# Side-chain chemistry of a minibinder against phosphoribosylglycinamide formyltransferase

This site on bacterial phosphoribosylglycinamide formyltransferase, an enzyme of purine synthesis, asks for several kinds of chemistry at once. Positively charged arginines, hydrophobic side chains and acidic loops share one surface, and a 91-residue minibinder has to accommodate them all. The structures and binding outcomes described here come from computation, and none has been measured.

Target sequence: MTLEAGPRPVPLAVFVSGRGSNLRSILEAQARGDLGAEVALVLSDRPEAPALEIARAAGAATWSRPWPGREGRDAFFEEADGALGAAGCRLICLAGFMRLLPAWLVRRHPNRILNIHPSLLPAFPGKDAQAQALAYGVKVTGCTVHLVDEQVDHGPILLQRAVEVHEGATVEELSQRILEEEHRLYPEAIRLYVRGGFRLTGRRVIRAGGEATKEA

Starting binder: MVERTENETRYTFEKDGKDYEVIISDDEIIFRIDDDVFEFEVGGGIIDSKAPMTYDELDILDDLLDENGYVIEMNEDNELRVYPRDDDPDR

Predicted complex (target, then binder):
């Protein structure tokens, strides 16, 4: 086994609405040769999003449209999906994207959408995950990269990273430490995804024993 | 079925074998699917929920909120939030 000598990098898209700190870490991993994939498209609902400047500086193609409101939502996502196809994207990575994906788009891309959440799912899904963890008094929290399926924040987990909760930590301090680990975890999860060698059994991501590769 | 008062709009309907009740008021949104209840504070997020919401269920809620002048979206922490649509409906 050596996936490093295999096919060309998998083209992927990154969906963003804001500053793009996870996008930056993904692009930095690409530049180091540590991604195994190529960011072929950076897509945004905000033409002025700072993440688009990061994309352009790294040489990635961009696509953006002003958000058209609810009545134009389906048209927006049909155009976005068309741009994904034109760029040959095989994977979608959500990285601070504020718009809700329509269910039909999720169904159109089975097992090809990744998301990152700032908790060790299933703990603290949804709102204020870092604040919930702190208020509950957990000693360990973290972040999770998972596939997007029909249930919000609930799809099969690819990777998780633990973060210790220090005595006296504030929400701001914990959130920053989690974000730093997200920046490491997301590129690692992308590498895992594009190398393959796993199966989904129900909601479990399982490395194939007979097709097992050397340490990845 | 839609029932409107000064401060509340209530939807009651059946879809795909499930019973929906959606109550939209100035301070909160209640979205019931059979025995599952999702409560939102207007200006905030989910107050109480026992089960994850599906994207299909979210599409239904999004449509009803839009009809009543509200927006539902993710914030930067990947959390659902509901708030009144501003005077610029394109943002």
């Amino acid at each position: 086994m050596t996936l490093e000598a295999g096919p060309r990098p998998v083209p992927l898209a990154v969906f963003v609405s804001g500053r793009g700190s996870n996008l930056r870490s993904i692009l930095e991993a690409q530049a180091r040769g540590d991604l195994g994939a190529e960011v072929a498209l950076v897509l945004s609902d905000r033409p002025e999003a700072p993440a688009l400047e990061i994309a352009r500086a790294a040489g990635a193609a961009t696509w953006s449209r002003p958000w058209p409101g609810r009545e134009g939502r389906d048209a927006f996502f049909e155009e976005a999906d068309g741009a994904l196809g034109a760029a040959g994207c095989r994977l979608i990575c959500l990285a601070g994207f504020m718009r809700l994906l329509p269910a039909w788009l999720v169904r159109r891309h089975p097992n090809r959408i990744l998301n990152i959440h700032p908790s060790l799912l299933p703990a603290f899904p949804g709102k204020d995950a870092q604040a919930q963890a702190l208020a509950y008094g957990v000693k360990v929290t973290g972040c999770t990269v998972h596939l997007v399926d029909e249930q919000v924040d609930h799809g099969p987990i690819l990777l998780q990273r633990a973060v210790e909760v220090h005595e006296g930590a504030t929400v701001e301090e914990l959130s920053q430490r989690i974000l730093e680990e997200e920046h490491r975890l997301y590129p690692e999860a992308i590498r895992l995804y594009v190398r393959g060698g796993f199966r989904l059994t129900g909601r479990r991501v399982i490395r194939a024993g007979g097709e097992a590769t050397k340490e990845a | 079925m839609v029932e409107r008062t000064e401060n509340e709009t209530r939807y009651t309907f059946e879809k795909d074998g499930k019973d929906y009740e959606v109550i939209i008021s100035d301070d909160e949104i209640i979205f019931r699917i059979d025995d599952d209840v999702f409560e939102f504070e207007v200006g905030g997020g989910i107050i109480d929920s026992k089960a994850p919401m599906t994207y299909d269920e979210l599409d239904i809620l999004d449509d009803l909120l839009d009809e009543n002048g509200y927006v539902i979206e993710m914030n930067e922490d990947n959390e659902l939030r509901v708030y009144p649509r501003d005077d610029d409906p394109d943002r």

Each mutant carries one mutation, made on the best design so far and compared with it.

## The helix and its neighbours

The first mutant changes Y to N at position 55, in the binder's helix. The tyrosine packs against target A103, V106, V148, D149, E150 and V152, and its backbone hydrogen-bonds to that of E150. The predicted change in binding is a large decrease, and the mutant has no reliable placement on the target. A small, polar asparagine probably cannot replace the broad surface of the ring.

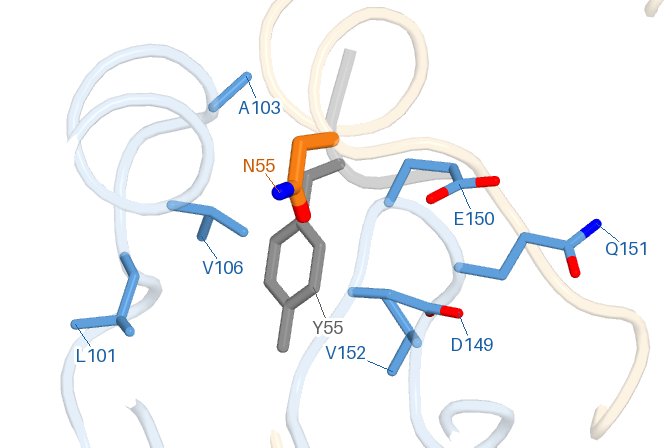
Y to N at position 55, overlaid on the earlier pose near target A103, V106 and E150, with the old side chain gray, the new one orange and the target blue. Throughout, dashed lines are the polar contacts of just the one model drawn; the text counts only contacts that most of the models share.

Next comes M to S at position 53, a loop residue whose backbone hydrogen-bonds to the backbone of target V152. According to the prediction, this makes the binder worse at holding the target, and its pose becomes uncertain. Serine could form the same bond, so the contacts do not explain the loss. Methionine may help shape the loop.

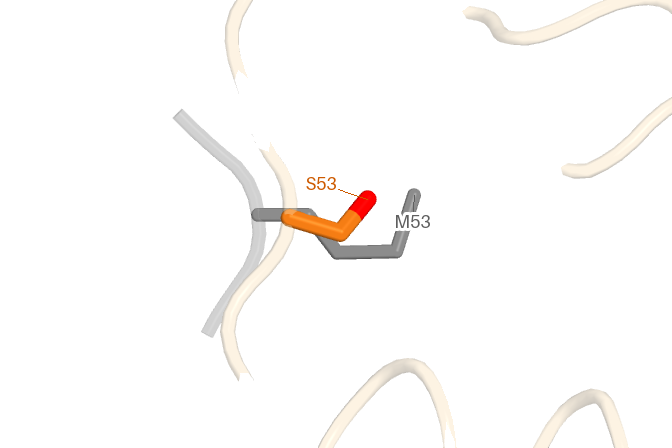
M to S at position 53, with no target residue close enough to be drawn.

Changing I to L at position 72 alters a strand residue that rests against target L100. In silico, this should lower affinity. The leucine makes no consistent contact, and binder N78 loses its hydrogen bond to target D153. Since the two side chains are isomers, the position of the branch seems to matter.

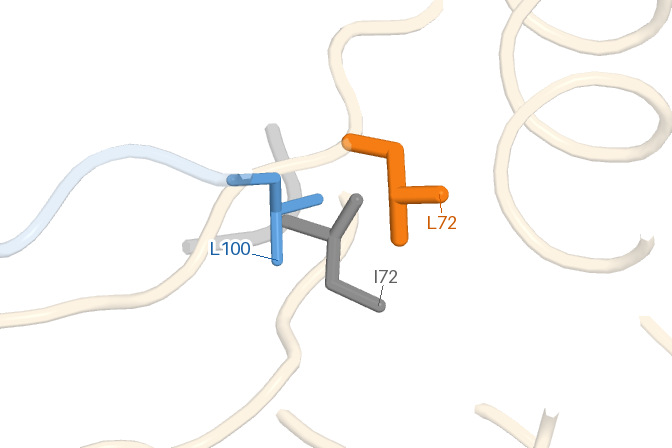
I to L at position 72, beside target L100.

The mutation D to I at position 59 replaces a helix aspartate that forms a salt bridge with target R73 and a hydrogen bond to the backbone of target A103. It is a large predicted loss for binding, with no dependable pose. Isoleucine can make neither interaction, and probably leaves both polar groups without a partner.

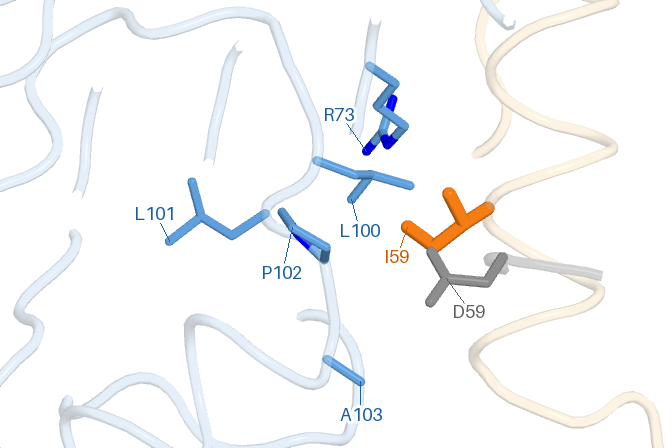
D to I at position 59, near target R73, L100 and A103.

## The helix face and flanking positions

With G to T at position 45, a side chain is added to a strand residue that only grazes target K127. Computed binding decreases. The threonine packs against K127 and hydrogen-bonds to it, while binder E79 loses a hydrogen bond to the backbone of target A129. The new contacts may come at the price of disturbing their neighbours or restricting the backbone.

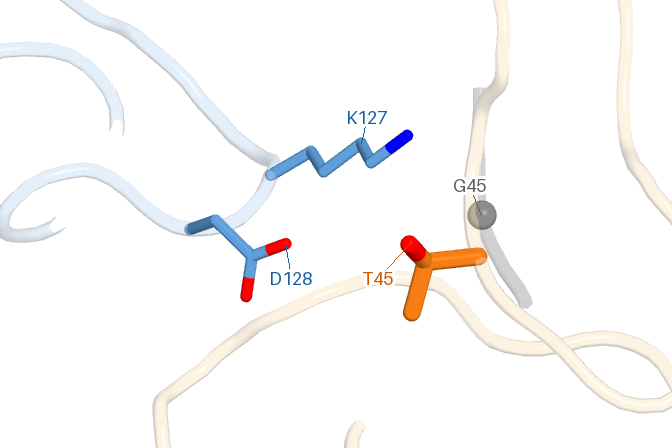
G to T at position 45, near target K127 and D128.

Another mutant changes T to R at position 54, a loop residue lightly brushing target E150, Q151 and V152. The prediction leaves the binder about as good at holding the target as before, so threonine stays. The arginine lies against E150 without forming a salt bridge, which suggests that merely placing opposite charges near each other adds little.

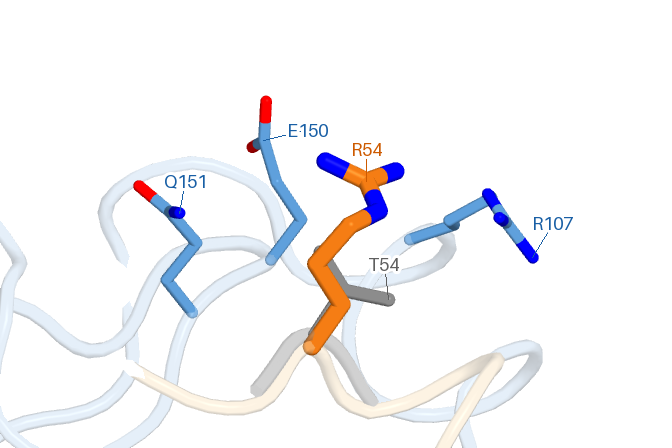
T to R at position 54, near target R107, E150 and Q151.

The mutation Y to V at position 55 again replaces the ring that spans target A103, V106 and the stretch from V148 to V152. In silico, affinity should fall. Valine keeps the backbone bond to E150 and packs on A103 and E150, but loses the other contacts. It costs less than asparagine, suggesting that hydrophobic character preserves part of the fit and that the rest needs tyrosine's reach.

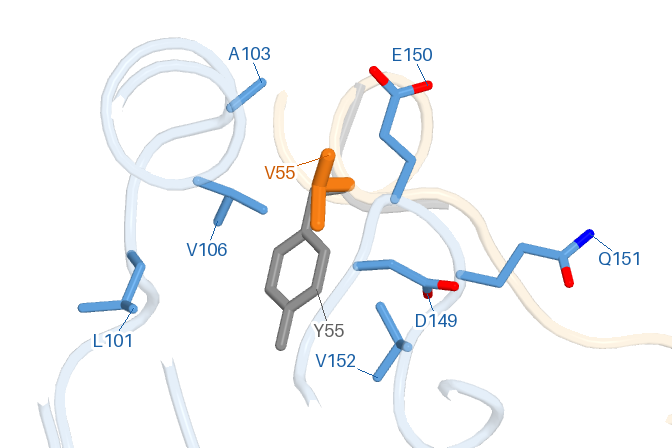
Y to V at position 55, among target A103, V106, E150 and V152.

One turn along the helix, L to Y at position 58 replaces a leucine that packs against target L100. This is a large loss for modelled binding, and no convincing pose emerges. The rigid, bulkier ring probably does not fit the space that leucine occupies.

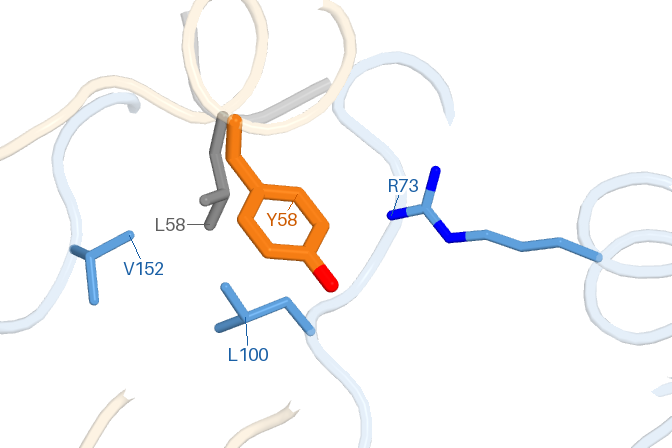
L to Y at position 58, near target R73, L100 and V152.

Changing D to G at position 63 removes a helix side chain that forms a salt bridge with target R70. Predicted binding shows essentially no change, and the aspartate is retained. Glycine makes only glancing contact with R70. Binder D62 also pairs with that arginine, which may make the bridge from position 63 redundant.

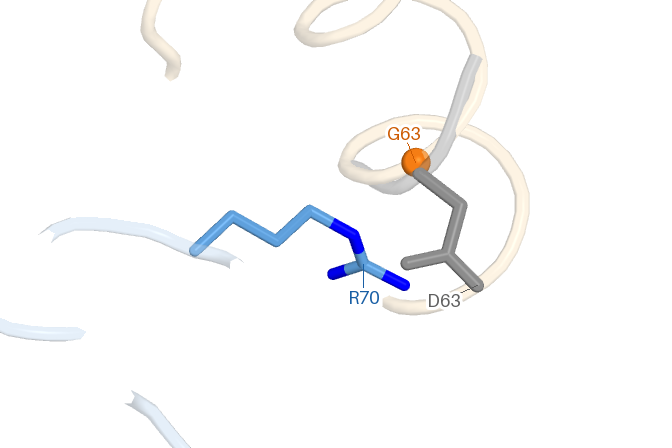
D to G at position 63, beside target R70.

The mutation I to E at position 46 affects a loop residue in faint contact with target K127. According to the prediction, the binder's hold weakens. The glutamate finds no lasting partner, despite the lysine nearby. The contacts say little about why, though isoleucine may support the binder's own packing.

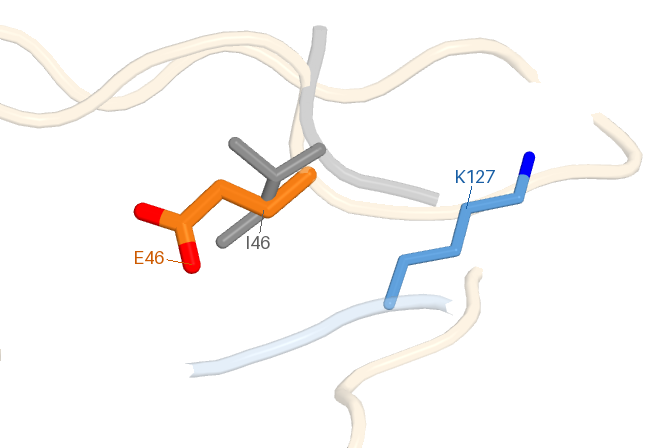
I to E at position 46, beside target K127.

## The tail, the helix and the loop at target D128

In the binder's tail, D to Y at position 90 replaces a residue with no regular target contact. In silico, this should raise affinity, and the mutant becomes the best design so far. The tyrosine packs against target M98, and its backbone hydrogen-bonds to target R99. The ring probably covers exposed hydrophobic surface that aspartate cannot use, helping to settle the tail.

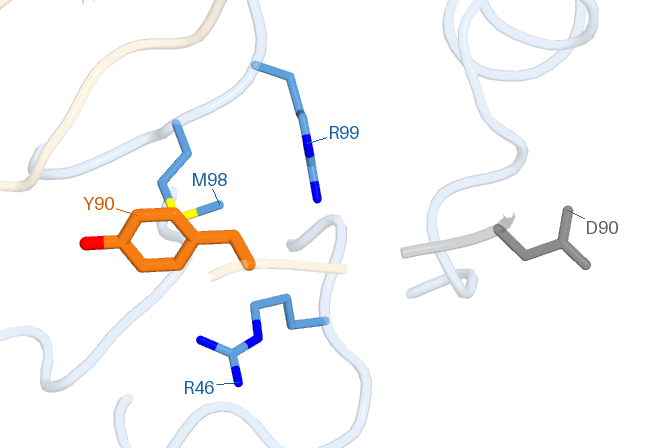
D to Y at position 90, with the old binder overlaid on the new pose near target R46, M98 and R99.

With Y90 in place, the next mutant changes L to F at position 58, the helix residue that meets target L100. It is a large predicted loss, again without a trustworthy pose. Phenylalanine lacks tyrosine's hydroxyl yet fares similarly, pointing to the size and shape of the ring as the likely problem.

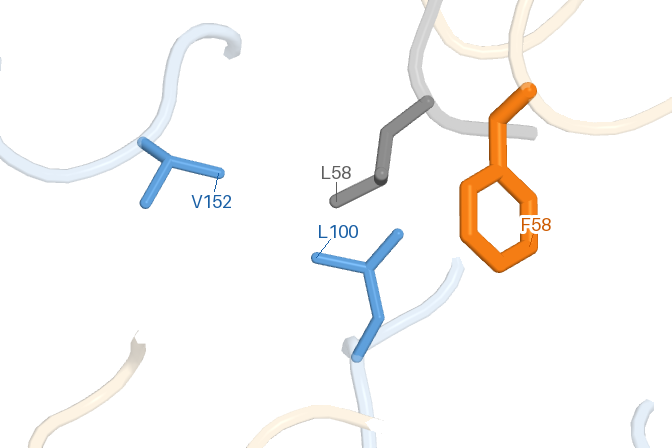
L to F at position 58, near target L100 and V152.

The mutation E to S at position 79 shortens a strand residue that packs on target G126, K127 and D128. The glutamate also hydrogen-bonds to the backbone of D128, while sitting near its negative charge. The computed result is a decrease in binding. Serine still touches G126 and K127, but binder N78 loses its hydrogen bonds to target H117 and D153, and binder R81 loses its salt bridge to D128. Binder D77 now approaches D128, so the strand seems to shift and trade one repulsion for another.

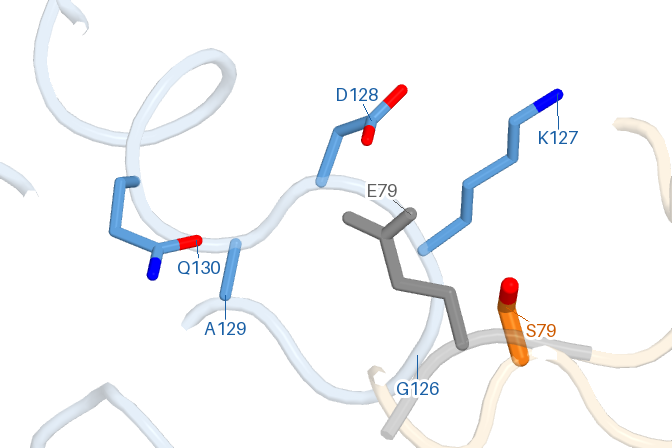
E to S at position 79, along the target segment from G126 to Q130.

Next door, N to L at position 78 replaces an asparagine that hydrogen-bonds to target H117 and D153. The prediction makes the binder far worse at holding the target, with no well-defined pose. Leucine is similar in size, but its side chain cannot form hydrogen bonds, which this polar recess probably requires.

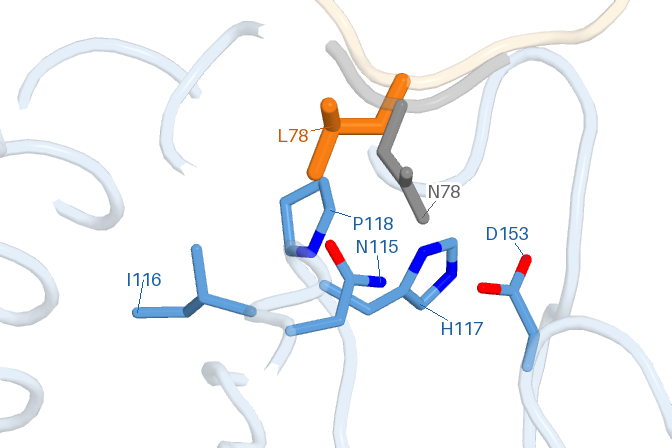
N to L at position 78, overlaid on the earlier pose near target N115, I116, H117 and D153.

## The strands and the end of the helix

The mutation M to R at position 74 changes a strand residue that packs on target M98 and L100 and shares a backbone hydrogen bond with M98. In silico, affinity should rise substantially, and this mutant, carrying both R74 and Y90, becomes the best design so far. Arginine keeps both M98 interactions, gives up L100 and forms a salt bridge with target D153. Binder N78 exchanges its bonds to H117 and D153 for one to the backbone of target I116, and binder E79 stops packing on target K127. Arginine probably suits the spot because its hydrocarbon stem can lie against methionine while its charged tip reaches the aspartate.

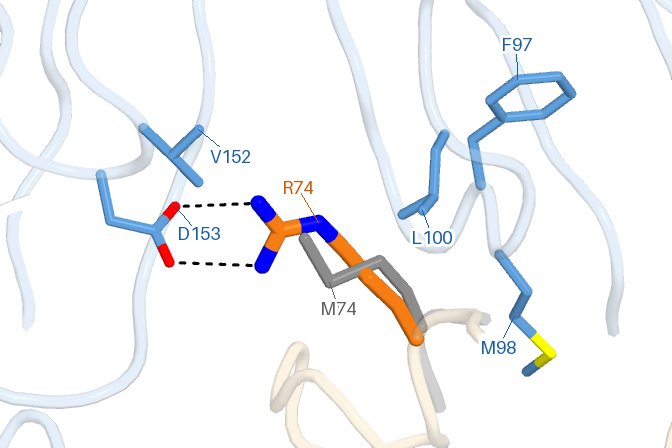
M to R at position 74, near target F97, M98, L100 and D153.

On that design, R to M at position 81 removes a strand's salt bridge to target D128. It is predicted to be roughly binding-neutral, so arginine remains. Methionine has no persistent target contact, while binder E79 regains its packing on target K127. The bridge may be worth little, or the regained contact may offset it.

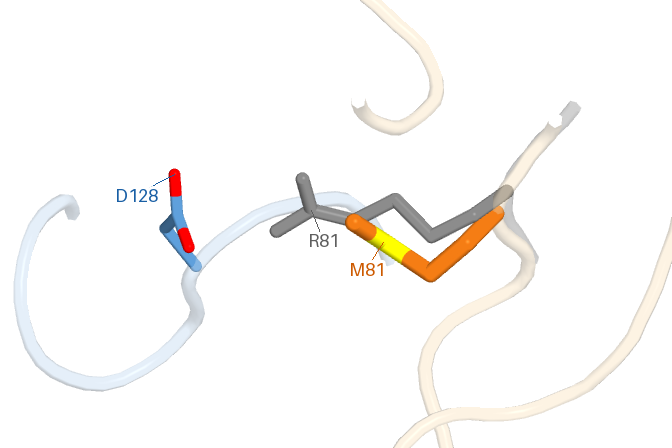
R to M at position 81, beside target D128.

Changing D to Y at position 66 replaces a helix residue that lies against target R70. The modelled effect on binding is a decrease. Tyrosine also packs on R70, but binder D62 no longer does. The ring may crowd that neighbour, and it removes a negative charge from the arginine's surroundings.

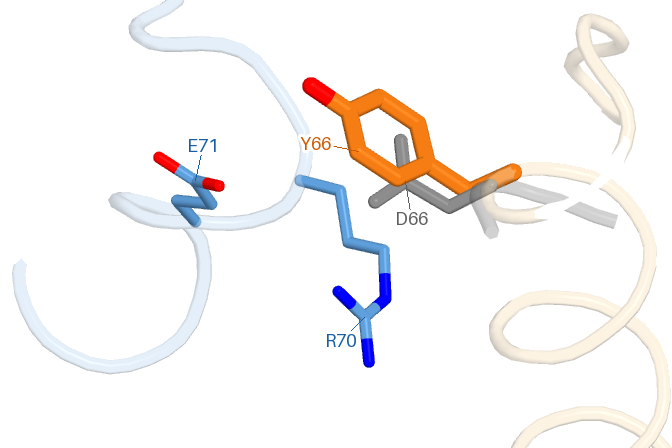
D to Y at position 66, near target R70 and E71.

The mutation E to P at position 79 replaces a glutamate whose only notable interaction in this design is its proximity to the like charge of target D128. According to the prediction, the binder holds the target far less well. Proline packs on target G126 and K127, but binder N78, R81 and Y90 lose their bonds to target I116, D128 and R99, respectively. As with serine, the damage spreads to other residues, suggesting that glutamate helps position the strand. Proline's constrained backbone probably adds to the disruption.

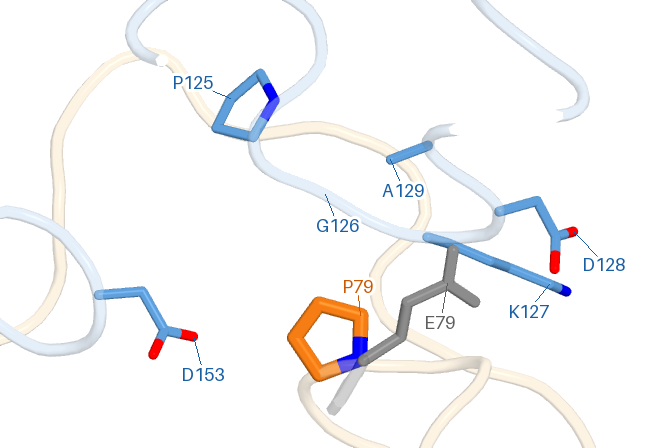
E to P at position 79, near target G126, K127, D128 and D153.

## What the target wants

The best design overall carries D to Y at position 90 and M to R at position 74. Its predicted binding is far better than that of the starting binder, and its modelled interface is confident.

Final binder: MVERTENETRYTFEKDGKDYEVIISDDEIIFRIDDDVFEFEVGGGIIDSKAPMTYDELDILDDLLDENGYVIERNEDNELRVYPRDDDPYR

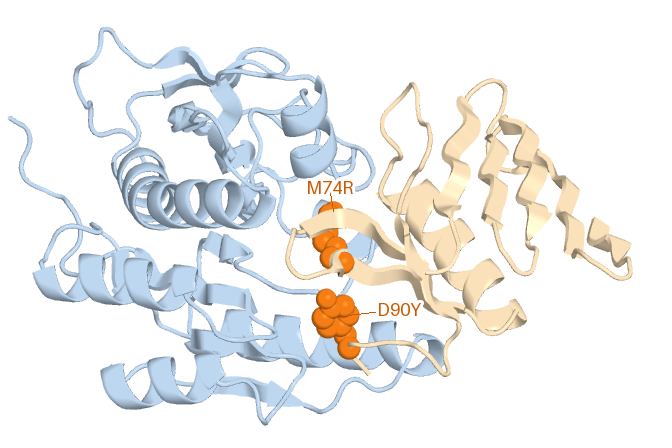
The whole final complex, with the target pale blue, the binder pale orange and the side chains that differ from the start as orange spheres.

On the binder's helix, the predictions favor a broad aromatic at position 55 against target A103, V106 and V152, leucine at 58 against target L100, and aspartate at 59 for target R73 and the A103 backbone. On the strands, they favor isoleucine at 72 beside target L100, arginine at 74 to span target M98 and D153, and a hydrogen-bonding asparagine at 78, which finally engages target N115 and I116. Tyrosine at 90 adds cover over target M98.

They also favor keeping binder G45, I46, M53, D66 and E79, even where the contacts look modest or awkward. Binder positions 54, 63 and 81 each tolerate the one substitution tried, so a salt bridge is not necessarily important. The changes to avoid are a smaller side chain at 55, aromatic rings at 58 or 66, hydrophobic replacements at 59 or 78, and serine or proline at 79. Here a new contact is expected to help when it leaves the neighbouring interactions intact or gives them new partners.